The starting design was a 114-residue nanobody set against a methyltransferase type 11 domain-containing protein from unclassified Theionarchaea, possibly just one domain of that protein. All structures and outcomes described here were computed, and none was measured in an experiment.

Target sequence: MTRPAVCNFLAYLEGIDITHLEKNVLECGVGGRYPPLALFYERGHKTYGIDIADDRIVLANAFSREHDMNLNIIRGDMRDIPFDNESFSFVYECDSMCHLTKKDTNVTIKEMTRVLKKGGYLSVGFFLLDNWPLDGEERNAGEFWIHYGGRDVVHSYFTDDEPEQYFADLEIVWKEKRTILYRDAIAQISQKDWIEWYDDTWTRYSREEWINLYNERLLRYRQSSLQYIAQKPI

Starting nanobody: QVQLQESGGGLVQAGGSLRLSCAASGSDLYYAIMGWYRQAPGKQREFVAISKEAIDFVAGSVKGRFTISRDNAKNTVYLQMNSLEPEDTAVYYCNVDHEGVSYWGQGTQVTVSA

This is the structural model for those sequences.
């Protein structure tokens, strides 16, 4: 199992001299059926993972047992990481901060930096405002709220340069923007179906604006994200 | 790689119900677009339903009769098909679009008899 961001992080690390760093790694938001942390384990790292969701931890531990891997997954909140300062050479998250407010994203990156060793490397990702459509109600700039499961859940989207404020105590060594067009998903949607979708969605567009967007759907329906890799100064 | 296993198709009388399942393996698909398309003999493949995160979209021709849902813990997307009509007869395909790669199931036949 692979994810592009985790593969990018591993490839970056394999391309530089890290022989002076202990091979240990923390994944924040590790829960789920196919933990990417296993890729680090296979490369000889001592692995650690945290997630706040018990059901997702159960799935990750089932994977660990099935594959005979000691991934060391525990319950933890990435906004208050239950490890000591400077414990890990490598700290990352993949698609786990997007349901945090921007304030809590800052808290999380400060915590990830705290547990990162001097000279160590961090990898984090962000979804961008040029995602389309941006679903939900925007209550603060770039923070969109959707109600489901009996509660409101935030989806945080950033401008292309906005996340750089989070790296003041770090040196950015890699930045990548990735845009995925979902053409197969929408190519066969008729204009009638498109118009009917407006009646059932949370959208920031008026009905007339929505109807007019149909002609641009193949170029607009997309997911955009950033990945940063950063180093903590010695 | 993502692998897809479809199930739940078959023969049913008009007015009946079926539930299609598409189980995915090889990756967590929480942020993937997952959906259903169908192809009747001699026709182009057409959109039936998609699910993206918390947002579901269902084609107008089946709206009110078909419901898409997903179970992220099982990496599975479902299509509940009620009030089936002979015009719904087709091969139904599961689609997953994950990280810029589109995966298709082999299809499951749904046949609705008058």
């Amino acid at each position: 199992m692979t994810r592009p961001a985790v593969c990018n992080f591993l490839a970056y690390l394999e391309g530089i001299d890290i022989t002076h760093l202990e091979k240990n790694v923390l994944e924040c938001g590790v829960g789920g059926r196919y933990p990417p942390l296993a890729l680090f384990y296979e490369r000889g790292h001592k692995t650690y993972g945290i997630d706040i969701a018990d059901d997702r931890i159960v799935l990750a531990n089932a994977f660990s047992r099935e594959h005979d891997m000691n991934l060391n997954i525990i319950r933890g909140d990435m906004r208050d990481i239950p490890f000591d300062n400077e414990s890990f050479s490598f700290v990352y998250e993949c698609d786990s901060m997007c349901h945090l407010t921007k304030k809590d994203t800052n808290v999380t990156i400060k915590e990830m930096t705290r547990v990162l060793k001097k000279g160590g490397y961090l990898s984090v990702g962000f979804f961008l405002l040029d995602n389309w459509p941006l679903d939900g109600e925007e209550r603060n700039a770039g923070e969109f709220w959707i109600h489901y499961g009996g509660r409101d859940v935030v989806h945080s989207y950033f401008t292309d340069d906005e996340p750089e404020q989070y790296f003041a105590d770090l040196e950015i060594v890699w930045k990548e923007k990735r845009t995925i067009l979902y053409r197969d998903a929408i190519a066969q949607i008729s204009q009638k179906d498109w118009i009917e979708w407006y009646d059932d969605t949370w959208t920031r567009y008026s009905r007339e604006e929505w109807i007019n967007l149909y002609n641009e759907r193949l170029l607009r329906y997309r997911q955009s994200s950033l990945q940063y890799i950063a180093q903590k100064p010695i | 790689q993502v692998q897809l296993q479809e199930s739940g198709g078959g023969l049913v009388q008009a007015g009946g119900s079926l539930r299609l399942s598409c189980a995915a393996s090889g990756s967590d698909l929480y942020y993937a677009i997952m959906g259903w398309y169908r192809q009747a003999p001699g026709k182009q493949r057409e959109f039936v339903a998609i699910s993206k995160e918390a947002i579901d979209f269902v084609a107008g021709s089946v709206k009110g009769r078909f419901t898409i849902s997903r179970d992220n813990a099982k990496n599975t997307v479902y299509l509940q098909m009620n009030s089936l009509e002979p015009e719904d007869t087709a091969v139904y395909y599961c689609n997953v679009d994950h990280e810029g790669v589109s995966y298709w199931g082999q299809g499951t036949q749904v046949t609705v008899s008058a």

Residues are numbered sequentially along each chain, not by an antibody scheme. In CDR1, the nanobody's Tyr30 lay against the target's His99, Tyr31 against Asp95 and Cys98, and Ile33 against Tyr182, Ala185 and Tyr221. In CDR2, Glu53 hydrogen-bonded to the target's His155, Ala54 touched Tyr148, Ile55 met Asp135 and Trp197, and Phe57 rested on Ile189 and Trp197. In CDR3, Asp97 touched the target's Tyr182, Glu99 formed a salt bridge with Arg178, and Ser102 hydrogen-bonded to Asp184. The framework also took part, with Tyr37 and Phe47 meeting the target's Gln188.

The first step, I55H, was predicted to be neutral. Histidine at this CDR2 position kept the contact with the target's Asp135 and traded Trp197 for Thr201. Being mostly uncharged, it probably offered the aspartate little more than isoleucine had. The starting sequence remained the working design.

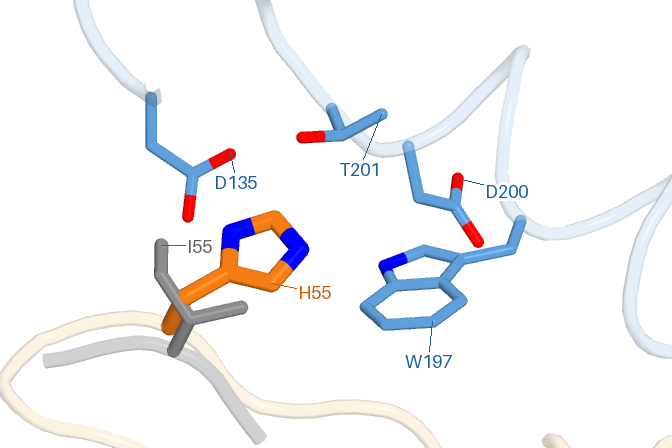
I55H beside the target's Asp135, Trp197, Asp200 and Thr201, with the old side chain in gray, the new one in orange and target residues in blue. These views use one predicted model apiece and draw its polar contacts as dashes; the text counts only contacts that most of the models share.

S102R, in CDR3, ranked far worse and was dropped. Serine had hydrogen-bonded to the target's Asp184, whereas with arginine the model could not place the nanobody reliably. A positive charge near an aspartate looks attractive, but the long side chain may not have fitted where a small hydroxyl did.

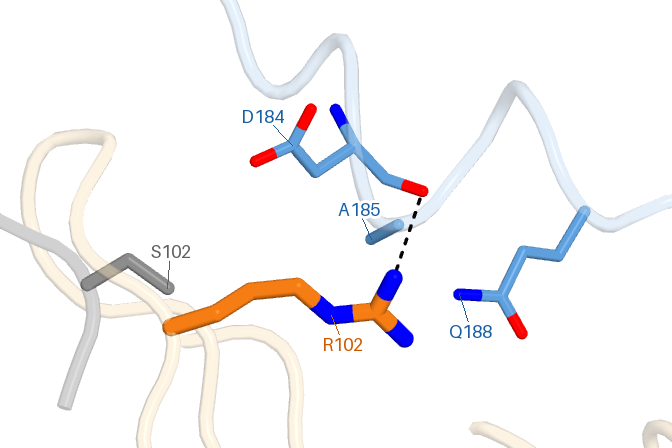
S102R with the target's Asp184, Ala185 and Gln188.

S27W made no appreciable difference to predicted binding and was not kept. This CDR1 serine had only grazed the target's Met1, Thr2 and Tyr34, and tryptophan settled against Met1 alone. Chain ends are often mobile, so covering one may be worth little.

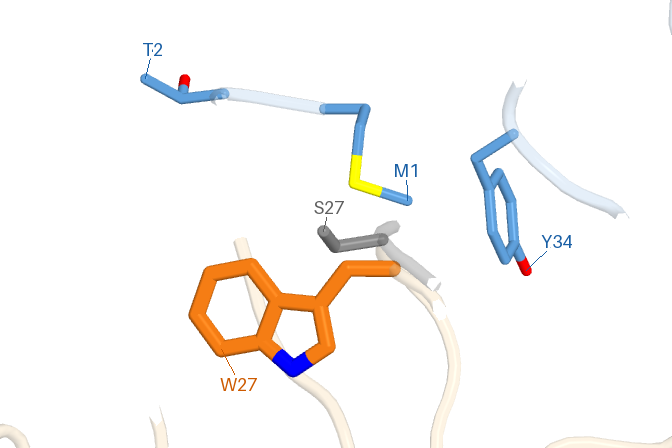
S27W near the target's Met1, Thr2 and Tyr34.

D97E was predicted to be beneficial and entered the working design. The CDR3 aspartate had simply touched the target's Tyr182. Glutamate kept that contact, added Asp184, and hydrogen-bonded to the backbone of Arg183, Asp184 and Ala185. One extra methylene apparently brought the carboxylate within reach of the loop's amide groups, which can hold an acid even beside an acidic side chain. Elsewhere, the backbone of the nanobody's Ala73 gained a hydrogen bond to the target's Arg33.

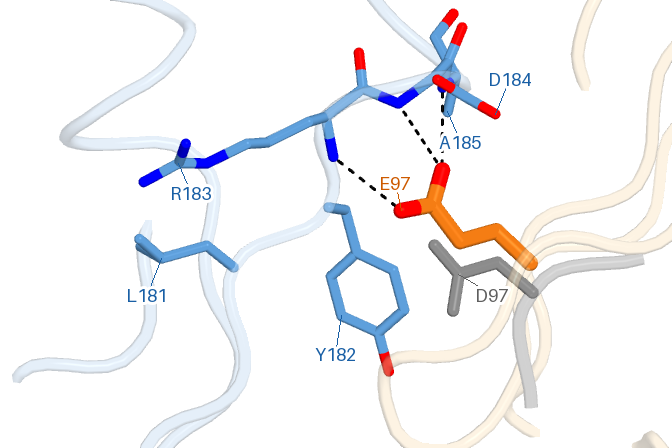
D97E alongside the target's stretch from Leu181 to Ala185.

With A59Y, the nanobody was much less likely to bind, by the model, and the mutation was discarded. The CDR2 alanine had sat just within reach of the target's Asp193, and the tyrosine variant gave no trustworthy binding position. A faint contact need not mean spare room, and the ring may have crowded the target's helix.

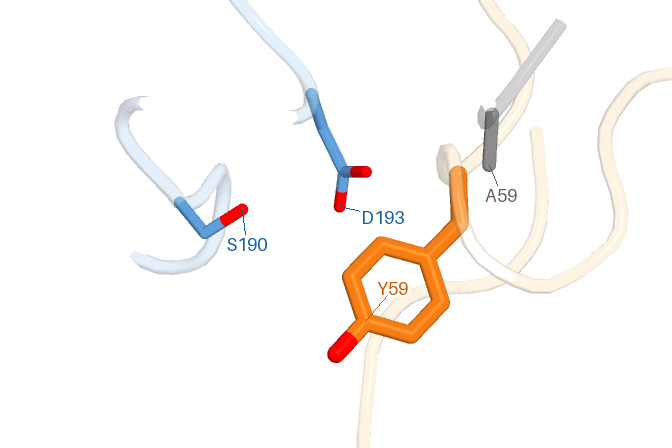
A59Y with the target's Ser190 and Asp193.

A54F ranked better and was carried forward. Alanine in CDR2 had reached only the target's Tyr148, while phenylalanine met His99, Ile146, Tyr148 and Val153. These aromatic and aliphatic side chains, mostly on strands, plausibly form a pocket that a methyl group left underfilled. The nanobody's neighboring Glu53 also gained a hydrogen bond to the target's His99, although its Lys52 lost contact with Tyr221.

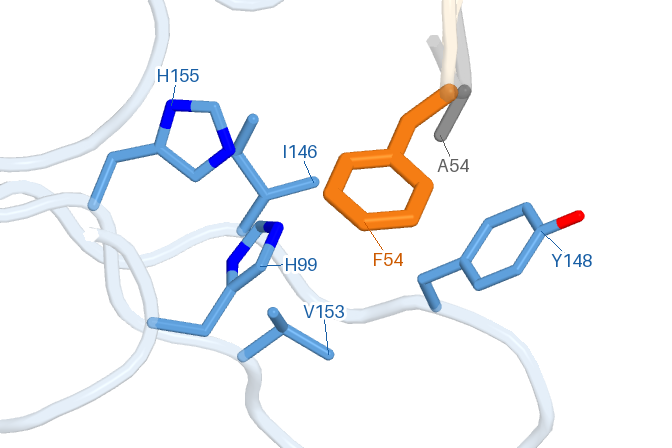
A54F among the target's His99, Ile146, Tyr148, Val153 and His155.

The predicted effect of I55R was strongly positive, and it joined D97E+A54F in the working design. Isoleucine had by now been touching only the target's Asp135. Arginine formed a salt bridge with that residue and also lay against Thr201. Pairing the charge probably supplied what isoleucine and histidine could not, and the gain came despite the loss of a salt bridge between the nanobody's Lys63 and the target's Asp200.

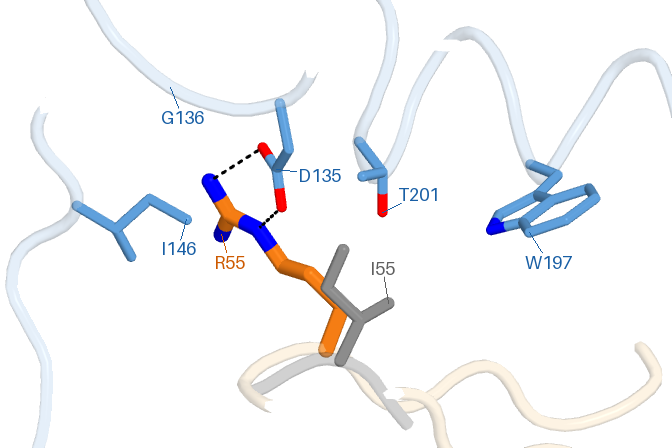
I55R with the target's Asp135, Gly136, Ile146, Trp197 and Thr201.

I33V was predicted to bind far worse, so isoleucine stayed. Both CDR1 side chains touched the target's Tyr182, Ala185 and Tyr221, so the contacts do not explain the drop. Valine is one carbon smaller and may have filled the same space less snugly.

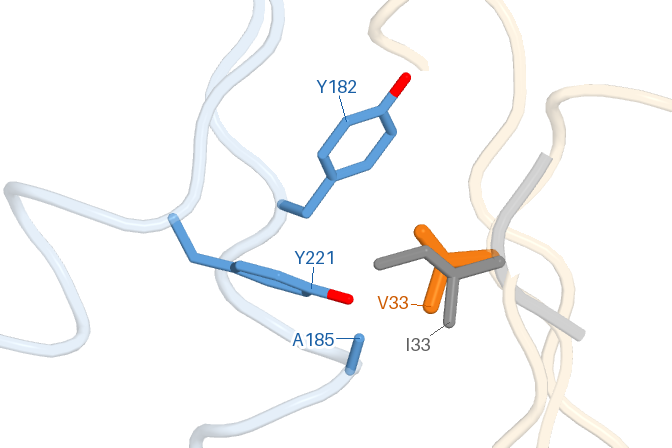
I33V against the target's Tyr182, Ala185 and Tyr221.

Y30W ranked worse and was set aside. In the working design, this CDR1 tyrosine only brushed the target's His99, while tryptophan lay against Gly32, Arg56 and Leu59 instead. Contacts shifted elsewhere too, with the nanobody's Arg55 leaving Thr201 and gaining a salt bridge to Asp199. The larger ring may have nudged the whole nanobody, but the contacts give no clear cause for the decline.

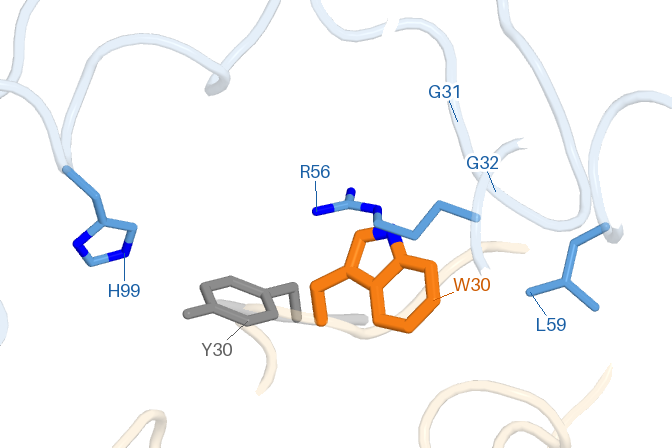
Y30W with the target's Gly31, Gly32, Arg56, Leu59 and His99.

F57Y was predicted to be strongly deleterious and was rejected. The CDR2 phenylalanine had lain along a target helix, against Asp193, Glu196 and Trp197. Tyrosine kept only Trp197 of these and picked up Trp202, while the nanobody's Tyr37 and Glu97 no longer nestled against Ala185. The added hydroxyl may have forced the ring out of its seat.

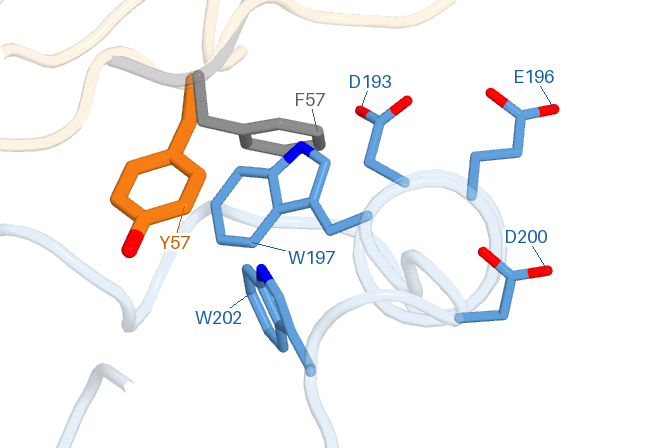
F57Y beside the target's Asp193, Glu196, Trp197, Asp200 and Trp202.

F57L also ranked far worse, leaving phenylalanine in place. Leucine touched the target's Ile189 and Trp197 but gave up Asp193 and Glu196, and the nanobody's Trp104 lost a hydrogen bond to Asp184. Together with the tyrosine result, this suggests that neither hydrophobicity nor aromaticity alone sufficed, and that the site favored a flat ring with no polar tip.

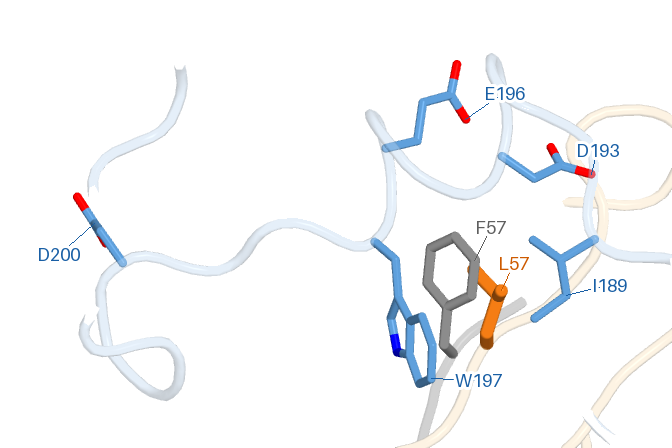
F57L beside the target's Ile189, Asp193, Glu196, Trp197 and Asp200.

For R55S the predicted effect was strongly negative, and arginine was retained. Serine made no lasting contact with the target, giving up both Thr201 and the salt bridge to Asp135. The nanobody's Lys52 paired with Asp135 instead, and Lys63 again paired with Asp200, yet these did not compensate. Arginine's reach and placement therefore seemed to matter along with its charge.

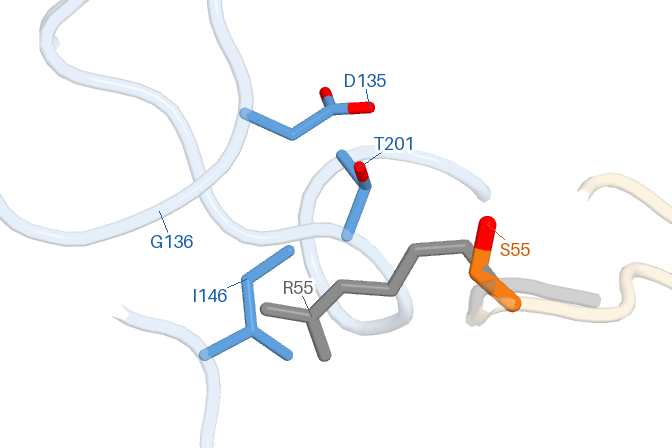
R55S with the target's Asp135, Gly136, Ile146 and Thr201.

N95G, in CDR3, was predicted to bind much worse and was not adopted. Asparagine had only skimmed the target's Asp184 and Ala185, and glycine held no contact. The nanobody's Tyr37 lost its hydrogen bond to the Ala185 backbone, and Glu97 came close to the like-charged Asp184. The asparagine may have supported its neighbors, or glycine may have made the loop too flexible.

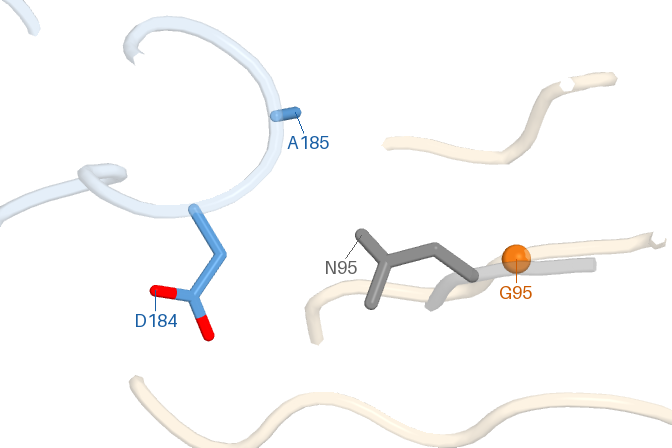
N95G near the target's Asp184 and Ala185.

The reversion F54A ranked far worse, so phenylalanine remained. Alanine again reached only the target's Tyr148, abandoning His99, Ile146 and Val153. The nanobody's Arg55 also sat less closely against Asp135, suggesting that the ring both filled its pocket and helped position the adjacent arginine.

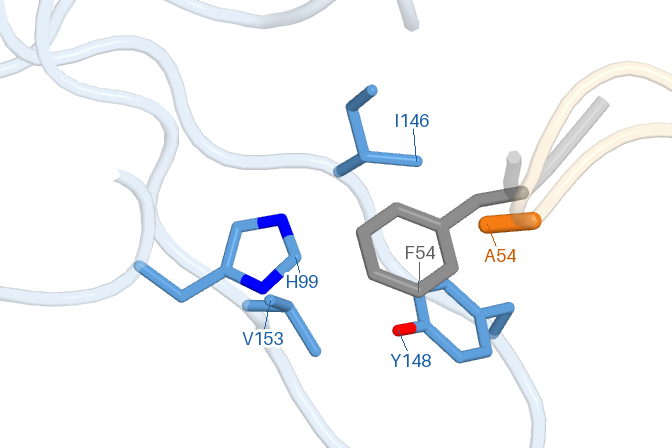
F54A among the target's His99, Ile146, Tyr148 and Val153.

The best design overall was thus A54F+I55R+D97E. It was predicted to bind far better than the starting nanobody, and its interface was modelled with confidence.

Final nanobody: QVQLQESGGGLVQAGGSLRLSCAASGSDLYYAIMGWYRQAPGKQREFVAISKEFRDFVAGSVKGRFTISRDNAKNTVYLQMNSLEPEDTAVYYCNVEHEGVSYWGQGTQVTVSA

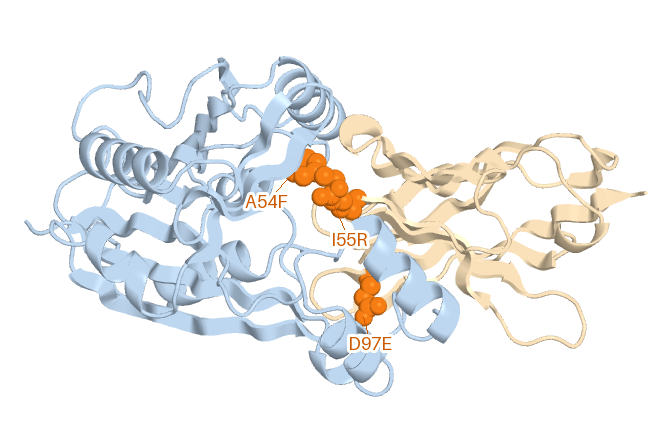
The final complex, with the target in pale blue, the nanobody in pale orange and the side chains that differ from the start as orange spheres.

Against this target, the predictions favor an aromatic ring at nanobody position 54 to fill the patch of His99, Ile146, Tyr148 and Val153, an arginine at 55 to pair with Asp135, and a glutamate at 97 to reach the backbone from Arg183 to Ala185. They also favor keeping the nanobody's Ile33 against the target's Tyr182, Ala185 and Tyr221, its Phe57 along the Trp197 helix, and its Asn95 beside the Asp184 loop. The nanobody's Tyr31, Tyr37, Glu53 and Glu99 made polar contacts in both the starting and final models, but were never varied. The changes to avoid, by these predictions, are bulky side chains at 59 and 102, trimming at 33, 54, 55 or 95, tyrosine or leucine at 57, and tryptophan at 30.